Antibody Fv variants against a DUF86 domain-containing protein

The target is a DUF86 domain-containing protein from Rhizobiaceae, with the sequence: MNDTSLVEHLLLMQEMAHDAEEFCADFDDAQFLADRKTQQACILNLLIMGECSARILKEQPAFADVFPHIPYRDMKGMRNHIAHGFSTLNLETIWATLDQFLPNVISILPAAIEAAIRYENDL

The starting Fv, numbered sequentially along each chain, is: VH: QVQLEQSGAEVKKPGSSVKVSCKASGPYFTRFNISWVRQAPGQGLEWMGRIDPENGETNYAQKFQGRVTFTADKSTATSYMELRSLKSEDTAVYYCARAIPYYRGEGLTVWGLGTTVTVSS VL: DIVMTQSPLSLPVIPGEPASISCRSSQSLLIRKGINLLDWYLQKPGQSPQLLIYLASTRASGVPDRFSGSGSGTDFTLTISRVEAEDVGVYYCLQVLPSSPYTFGGGTKLEIK

Modelled complex:
């Protein structure tokens, strides 16, 4: 088995998503825009989630095809934007990601993890 | 392709104890909680508690507190449920189930086939 | 402990017709942002339970789209849009709040009539 398996990428993605949701759970947009520590913590977690997605697309494209409910390319794009556009990040867009996109990922990840376990067993 | 393999049926006398095993296949034993659920004949499902196999932390339903012990052996990927001071009302099928977490909760996604424990004098 | 109450206890259904099963919690299962910690399980005759719905409304992997979950807080519903013969069995809701022992509802037996 390589350094990190498909299931381990999804478990890390889930951990990062749960942590990011917890960090800003009681915030509104104005509170998020005023809190640099929470901003930096959530942005790091989104970056890691995007890296997990990029690794799945690169290393396990067949799984990404059979489980397309995760928006892999959008998340990879998000990682690229954060990594390369750091000085011009739009914090309102980051907040919209946390507020609207993140709950959808959280809801689908248990199904993705179970599908990945079955997928690895079938190989 | 049994993902959780449970030990075989047991017949026990009142006052004794029973220890049911639940062996997980695959490399992810320590990554997920194991819950224990029982079902008396003709009755509904009853959650007994859960264990975190990584650190051995347990949570028991109050009804079983003091009578049940869950353990986990990382080297064999096996969880155990021991129920002491058995009574006839402990006659049931005992299931182990692997939980996949979701934000602050979890779903019992994989179930063993169950172990029948019969307590009779 | 949180009490989970299901109704009806028995539900005879004609194949092809819809079915609804109610689950009521003695405490709110809503934690935030529409997240409800409520699962639905099916136990077919002679089988182990299987997960159908988690987070009150999210279908587990491989569950047909004729199954749907709805509700929030204390009142939850499992709906089968068109009952099929393989849907017979006992349906259970389960609350999974981490601060309390988990508790199942009493079950609803779905039967073909």
């Amino acid at each position: 088995m390589n350094d990190t398996s498909l299931v381990e990428h999804l478990l890390l993605m889930q951990e990062m998503a749960h942590d990011a949701e917890e960090f800003c759970a009681d915030f509104d947009d104005a509170q998020f825009l005023a809190d640099r520590k929470t901003q930096q913590a959530c942005i790091l977690n989104l970056l890691i989630m995007g890296e997990c997605s990029a690794r799945i697309l690169k290393e396990q494209p067949a799984f990404a095809d059979v489980f397309p409910h995760i928006p892999y390319r959008d998340m990879k794009g998000m990682r690229n934007h954060i990594a390369h556009g750091f000085s011009t990040l739009n914090l309102e867009t980051i907040w919209a990601t946390l507020d609207q996109f993140l709950p959808n990922v959280i809801s689908i990840l248990p199904a993705a993890i179970e599908a990945a376990i079955r997928y690895e067993n079938d190989l | 392709q049994v993902q959780l393999e449970q030990s075989g049926a047991e017949v026990k006398k009142p006052g004794s104890s029973v220890k049911v095993s639940c062996k997980a296949s695959g490399p992810y034993f320590t990554r997920f909680n194991i819950s224990w659920v029982r079902q008396a004949p003709g009755q509904g499902l009853e959650w007994m508690g859960r264990i975190d196999p990584e650190n051995g932390e347990t949570n028991y339903a109050q009804k079983f507190q003091g009578r049940v012990t869950f353990t986990a052996d990382k080297s064999t990927a096996t969880s155990y449920m021991e129920l002491r001071s058995l009574k006839s009302e402990d006659t049931a099928v005992y299931y182990c189930a692997r939980a996949i977490p979701y934000y602050r909760g979890e779903g019992l996604t994989v179930w063993g086939l169950g172990t029948t424990v019969t307590v009779s004098s | 402990d949180i009490v989970m109450t299901q109704s009806p206890l028995s539900l005879p259904v004609i194949p092809g017709e819809p079915a609804s099963i109610s689950c009521r919690s003695s405490q709110s299962l809503l934690i935030r942002k529409g997240i409800n910690l409520l699962d639905w399980y099916l136990q077919k005759p002679g089988q182990s339970p299987q997960l159908l719905i988690y987070l009150a409304s999210t279908r587990a992997s491989g569950v047909p789209d004729r199954f749907s979950g709805s509700g929030s807080g204390t009142d939850f519903t499992l709906t089968i849009s068109r009952v099929e013969a393989e849907d017979v069995g006992v349906y259970y809701c389960l609350q999974v709040l981490p601060s309390s022992p988990y508790t199942f509802g009493g079950g609803t037996k779905l039967e073909i009539k």

All structures and binding effects here are predicted, not measured, and may be mistaken.

1. Light-chain K33R replaces a CDR-L1 lysine that only grazes target Asp99. Relative to the starting design, it is predicted to strengthen the association, and it becomes the running best. Arg33 forms a salt bridge with Asp99, probably helped by its longer reach, while light-chain Arg32 gains packing on target Glu21 and a hydrogen bond to its backbone.

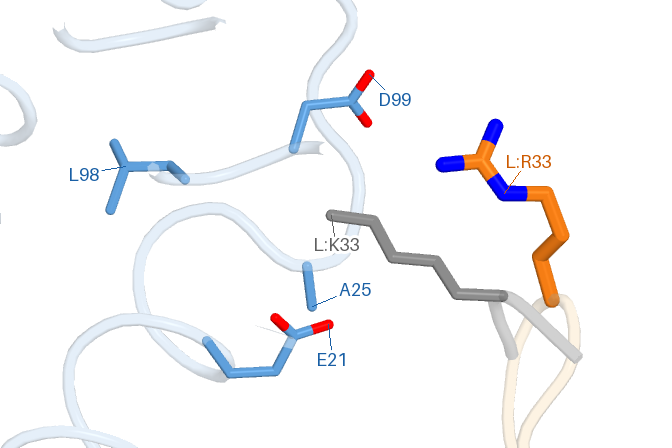
Light-chain K33R beside Glu21, Ala25, Leu98 and Asp99, with the old side chain gray, the new one orange and target residues blue. The close-ups each come from a single predicted structure, whose polar contacts are dashed; some don't hold up in repeat predictions, and the text doesn't count them.

2. Heavy-chain A99G, P101L and G107A all fall in CDR-H3. Pro101 makes a backbone hydrogen bond to target Gln14, and the other two have no lasting contact. Binding is expected to increase over the running best, and all three are carried forward. Leu101 keeps the bond, but heavy-chain Tyr103 loses contacts with target His18 and Glu22, and light-chain Arg32 loses its bond to the Glu21 backbone. These contacts do not explain the gain, and no one mutation can be credited.

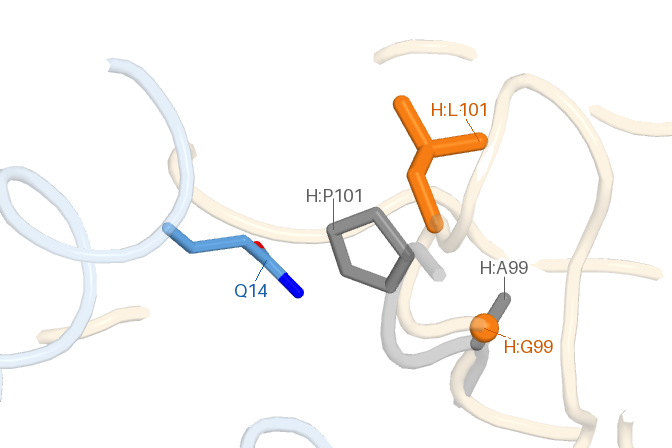
Heavy-chain P101L and A99G, with target Gln14.

3. Heavy-chain L101V comes with light-chain R32K and Y54V. Leu101 bonds to target Gln14, Arg32 pairs with target Glu21 and rests on Ala25, and framework Tyr54 bonds to the target's Ser107 backbone and lies against Pro110. Versus the running best, this variant is predicted to bind worse. Val101 keeps its bond, Lys32 switches its salt bridge to target Asp26, and Val54 only brushes Ser107. Losing the tyrosine's ring and hydroxyl is a plausible cost, though it is not isolated.

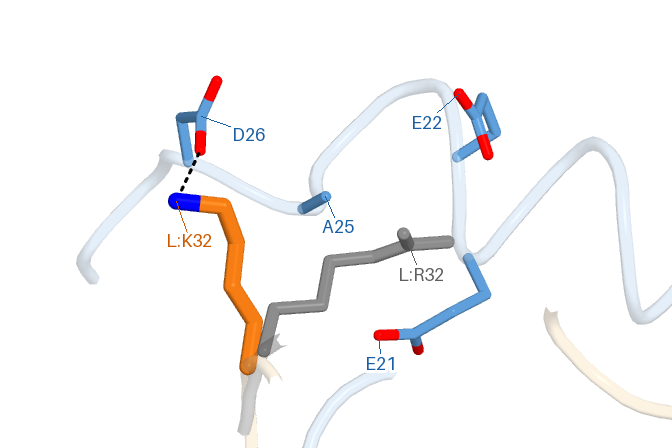
Light-chain R32K, with target Glu21, Glu22, Ala25 and Asp26.

4. Heavy-chain E54G removes a CDR-H2 side chain with no lasting target contact. Relative to the running best, it leaves the modelled association about the same and is not kept. Glycine makes no contact either, so this position seems to lie outside the interface.

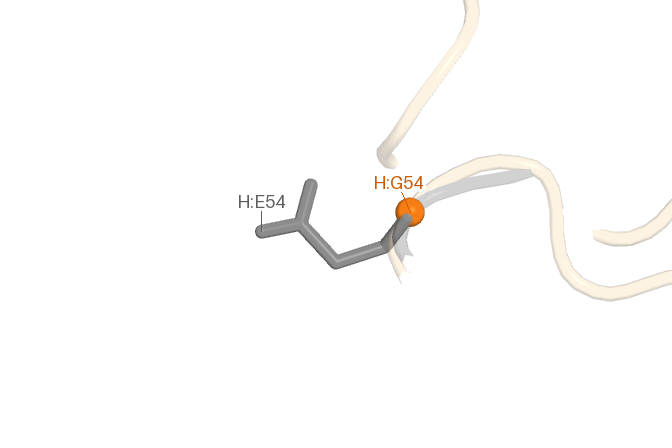
Heavy-chain E54G, with no target residue near enough to draw.

5. Heavy-chain Y28R replaces a CDR-H1 tyrosine that hydrogen-bonds to target Ser5 and Glu120 and packs against Val7, Glu8 and Glu120. With this variant, binding is expected to fall below the running best. Arginine retains the Ser5 and Val7 contacts and forms salt bridges with both glutamates. A rigid ring may suit this spot better than a flexible chain, even one of complementary charge.

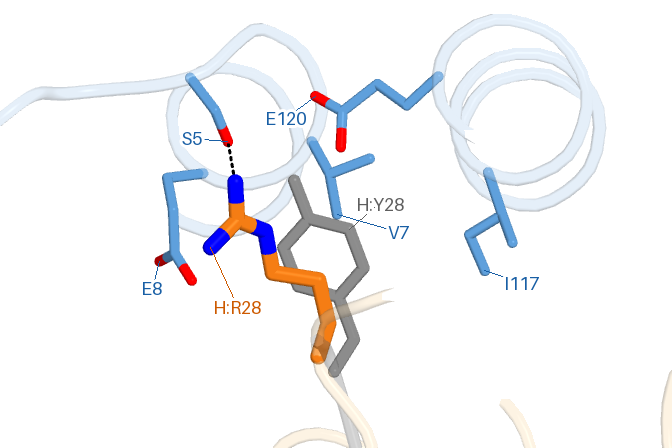
Heavy-chain Y28R, with target Ser5, Val7, Glu8, Ile117 and Glu120.

6. Heavy-chain R31Y and R104K come with light-chain R33I. The three arginines form salt bridges with target Glu8, Glu22 and Asp99, respectively. Arg31 also rests on target Leu11, and Arg33 bonds to the backbone of target Cys24 and Ala25. Versus the running best, the predicted binding is worse. Lys104 keeps its salt bridge, Tyr31 has a hydrogen bond and packing instead of one, and Ile33 loses contact. The two lost charge pairs are likely contributors, though their shares are unknown.

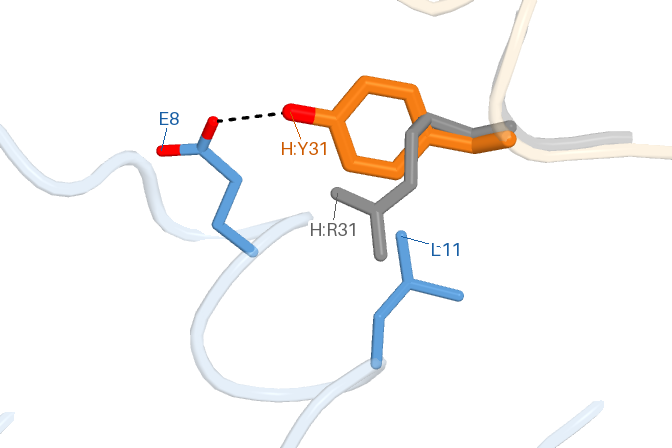
Heavy-chain R31Y, with target Glu8 and Leu11.

7. Heavy-chain R31S alone shortens the CDR-H1 arginine that pairs with target Glu8 and covers Leu11. Relative to the running best, it weakens the computed association. Serine scarcely reaches Leu11, the salt bridge is gone, and heavy-chain Tyr28 stops packing on Glu8. Arginine probably serves through both its charged tip and its nonpolar stem.

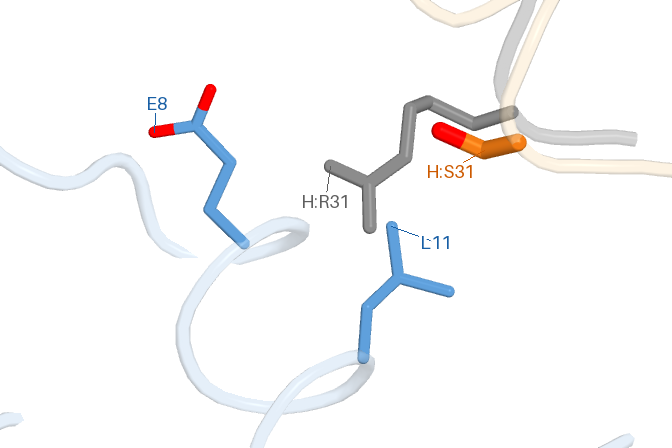
Heavy-chain R31S, with target Glu8 and Leu11.

8. Heavy-chain Y103D replaces a CDR-H3 tyrosine that lies against target Glu21 and Ile106 and bonds through its backbone to His18. Binding is expected to decrease relative to the running best. The backbone bond survives, but the packing is lost and aspartate sits near the like charge of Glu21. Both changes probably count against it.

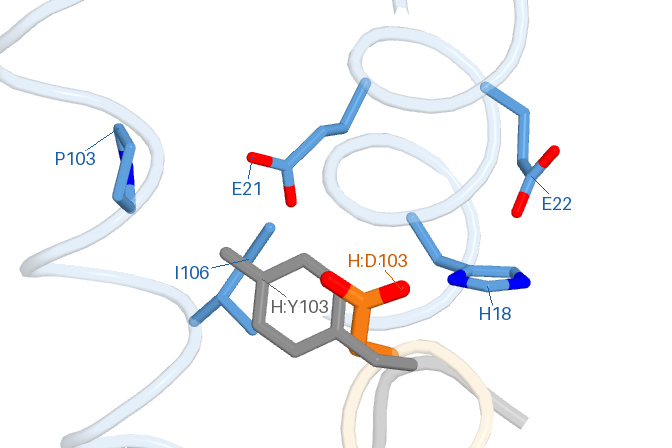
Heavy-chain Y103D, with target His18, Glu21, Glu22, Pro103 and Ile106.

9. Heavy-chain R31W puts tryptophan in place of the arginine on target Glu8 and Leu11. Versus the running best, it is predicted to bind far worse. The complex cannot be modelled reliably, so its contacts are unknown. A bulky, rigid ring may fit poorly here, and it cannot supply the charge pair.

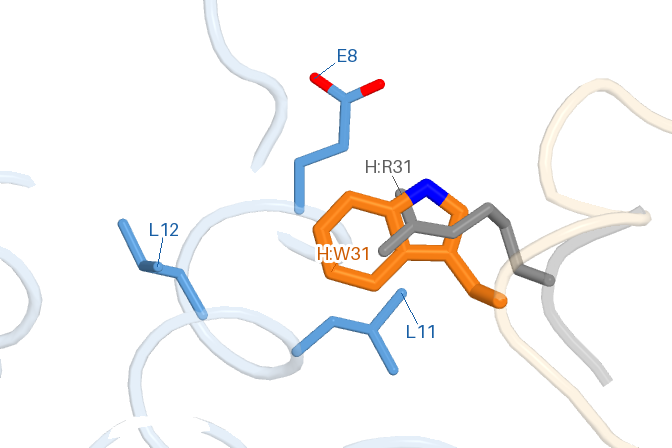
Heavy-chain R31W, with target Glu8, Leu11 and Leu12.

10. Heavy-chain Y28H changes the ring that touches target Ser5, Val7, Glu8 and Glu120. Relative to the running best, the predicted association is essentially unaltered, and Tyr28 stays. Histidine keeps only the Val7 packing and the Glu120 hydrogen bond. Set beside the arginine variant, this suggests that a polar ring matters more than the full set of tyrosine contacts.

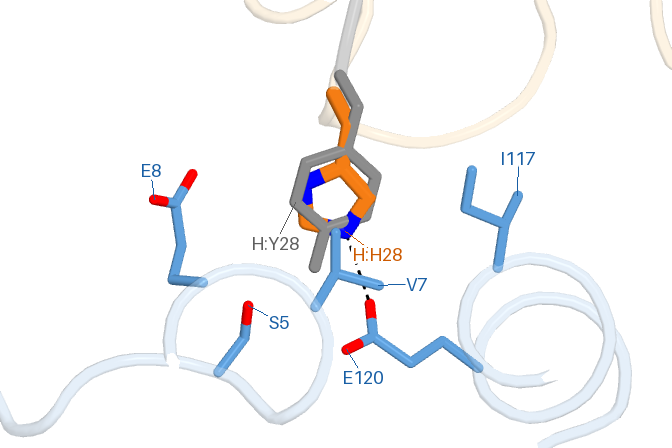
Heavy-chain Y28H, with target Ser5, Val7, Glu8, Ile117 and Glu120.

11. Light-chain R33F replaces the arginine that pairs with target Asp99 and bonds to the Cys24 and Ala25 backbone. Binding is expected to drop far below the running best. Phenylalanine merely rests against target Glu21. It has neither charge nor hydrogen-bond donors, which this polar patch appears to reward.

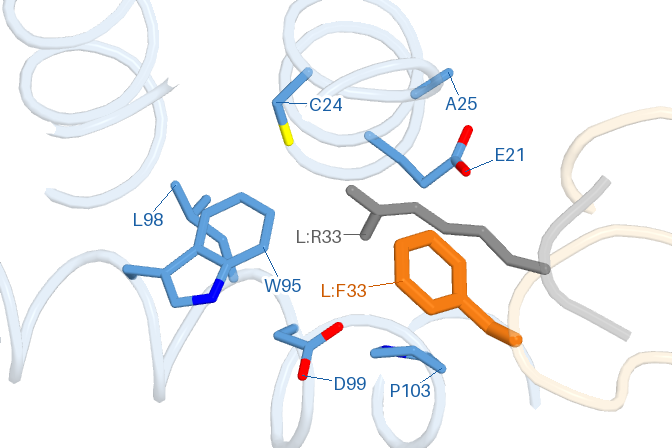
Light-chain R33F, with target Glu21, Cys24, Ala25, Trp95, Leu98, Asp99 and Pro103.

12. Heavy-chain R98A truncates an arginine at the base of CDR-H3 that forms a salt bridge with target Glu114. Versus the running best, the computed binding is far worse, and no dependable binding arrangement emerges. The salt bridge may be an anchor, though an arginine here can also support the loop's shape.

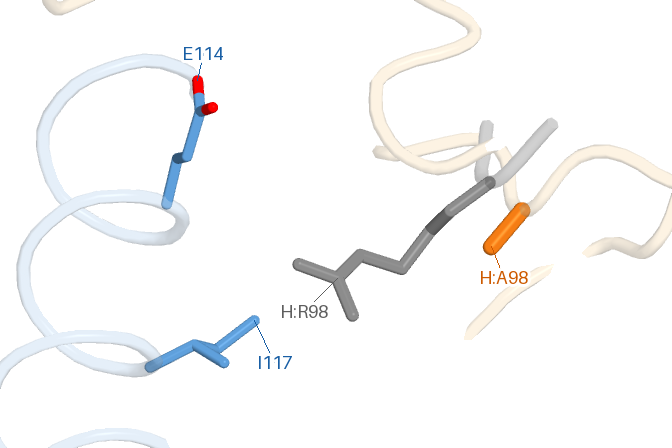
Heavy-chain R98A, with target Glu114 and Ile117.

13. Heavy-chain T109N replaces a CDR-H3 threonine that hydrogen-bonds to target Glu114 and packs against it. Relative to the running best, it is predicted to weaken the association greatly. Asparagine makes the same contacts, so they do not account for the loss. Threonine's branched shape may help set the base of the loop.

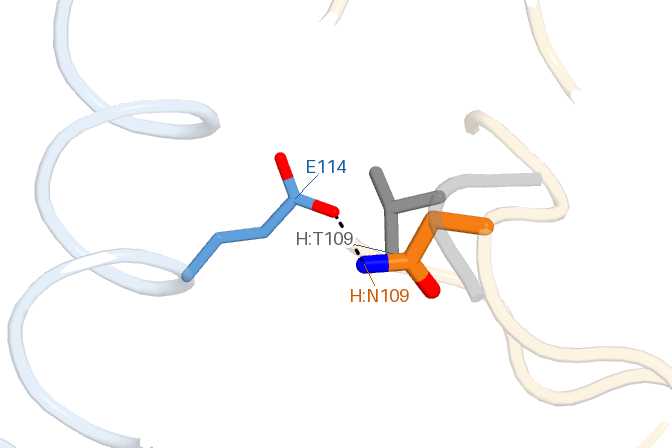
Heavy-chain T109N, with target Glu114.

14. Heavy-chain F32Y adds a hydroxyl to the CDR-H1 ring that sits against target Leu11, Ile113 and Ile117. Binding is expected to decrease sharply from the running best, and the model gives no trustworthy placement. This nonpolar patch probably offers the hydroxyl neither room nor a partner.

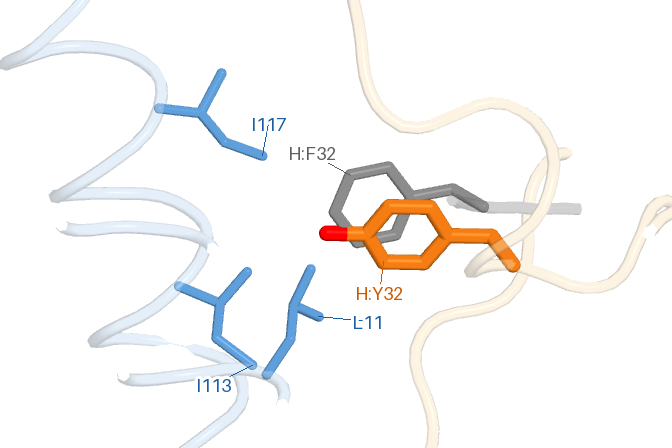
Heavy-chain F32Y, with target Leu11, Ile113 and Ile117.

15. Heavy-chain R104E reverses the charge of a CDR-H3 residue that forms a salt bridge with target Glu22. Versus the running best, it is predicted to bind better, and it is carried forward. Glu104 has no lasting target contact, so the contacts leave the gain unexplained. The salt bridge appears dispensable, perhaps because exposed charge pairs compete with water.

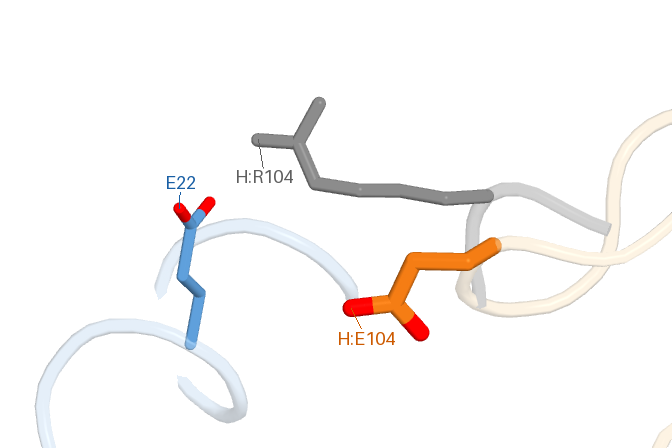
Heavy-chain R104E, with target Glu22.

16. Heavy-chain Y103T replaces the tyrosine that packs on target Glu21 and Ile106 and bonds through its backbone to His18. Relative to the running best, it weakens the modelled association. Threonine keeps the His18 and Ile106 contacts but loses Glu21, while heavy-chain Tyr102 gains packing on target Pro110. Since a neutral replacement also falls short, the ring's broad surface seems to matter.

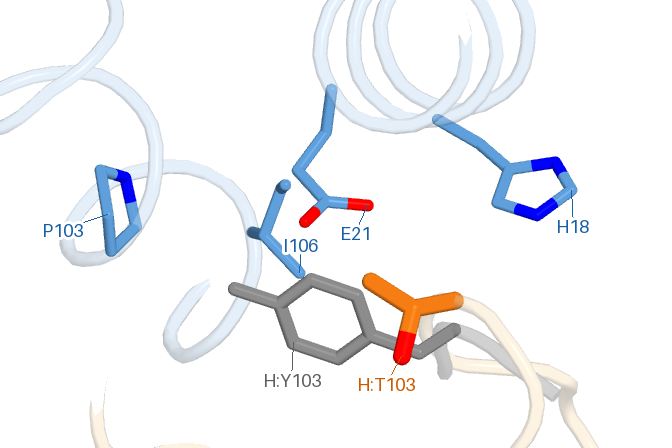
Heavy-chain Y103T, with target His18, Glu21, Pro103 and Ile106.

17. Heavy-chain L101A trims the residue whose backbone bonds to target Gln14. Binding is expected to stay about level with the running best, and Leu101 is retained. The bond persists with alanine, as with proline, leucine and valine, suggesting that this position works mainly through its backbone.

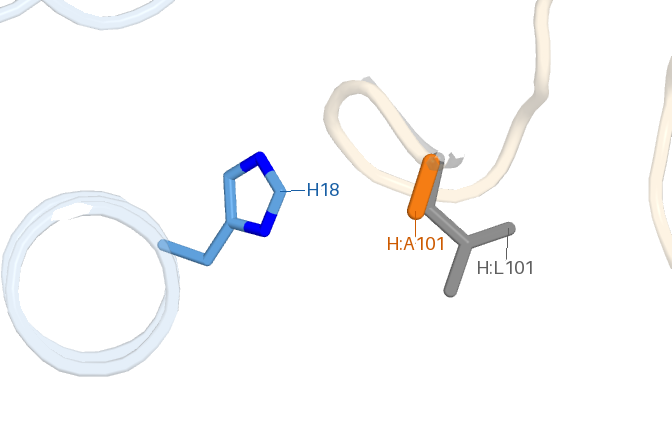
Heavy-chain L101A, with target His18.

The best design overall is variant 15, which carries light-chain K33R and heavy-chain A99G, P101L, R104E and G107A. It is predicted to bind far better than the start, with a confidently modelled interface. Its sequence is: VH: QVQLEQSGAEVKKPGSSVKVSCKASGPYFTRFNISWVRQAPGQGLEWMGRIDPENGETNYAQKFQGRVTFTADKSTATSYMELRSLKSEDTAVYYCARGILYYEGEALTVWGLGTTVTVSS VL: DIVMTQSPLSLPVIPGEPASISCRSSQSLLIRRGINLLDWYLQKPGQSPQLLIYLASTRASGVPDRFSGSGSGTDFTLTISRVEAEDVGVYYCLQVLPSSPYTFGGGTKLEIK

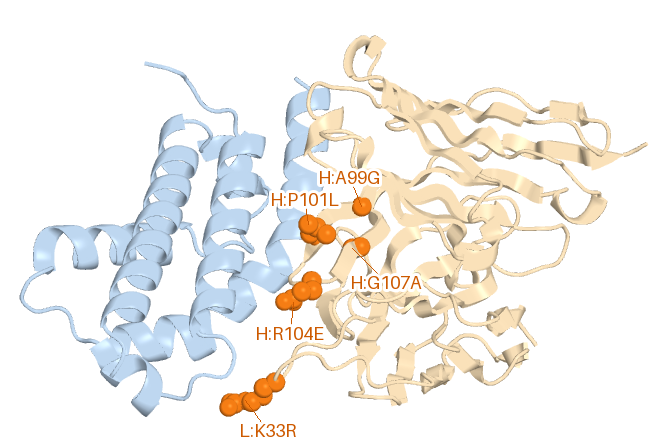
The whole final complex, with the target pale blue, the binder pale orange and side chains that differ from the start as orange spheres.

Against this largely helical, acidic surface, the predictions favor a closely fitted nonpolar center with a few well-placed charges around it. Heavy-chain Phe32 covers target Leu11, Ile113 and Ile117, and even an added hydroxyl is strongly disfavored. Heavy-chain Ile100 and light-chain Tyr54 and Leu55 cover the nearby stretch from target Ser107 to Glu114, though none is varied alone. Target Glu8 is best met by heavy-chain Arg31, and Glu114 by heavy-chain Arg98 and Thr109.

Rings are favored at two other heavy-chain positions: tyrosine or histidine at 28, against target Val7 and Glu120, and tyrosine at 103, against target Glu21 and Ile106. Light-chain 33 favors arginine, although its salt bridge with target Asp99 is not among the final model's steady contacts. Heavy-chain 54 and 101 tolerate smaller residues.

The predictions argue against small or aromatic replacements for heavy-chain Arg31, nonpolar residues at light-chain 33, short side chains at heavy-chain 103, and even modest changes at heavy-chain 109. Nor do they favor pairing every target acid with a positive charge: arginine does worse than tyrosine at heavy-chain 28, and worse than glutamate at heavy-chain 104.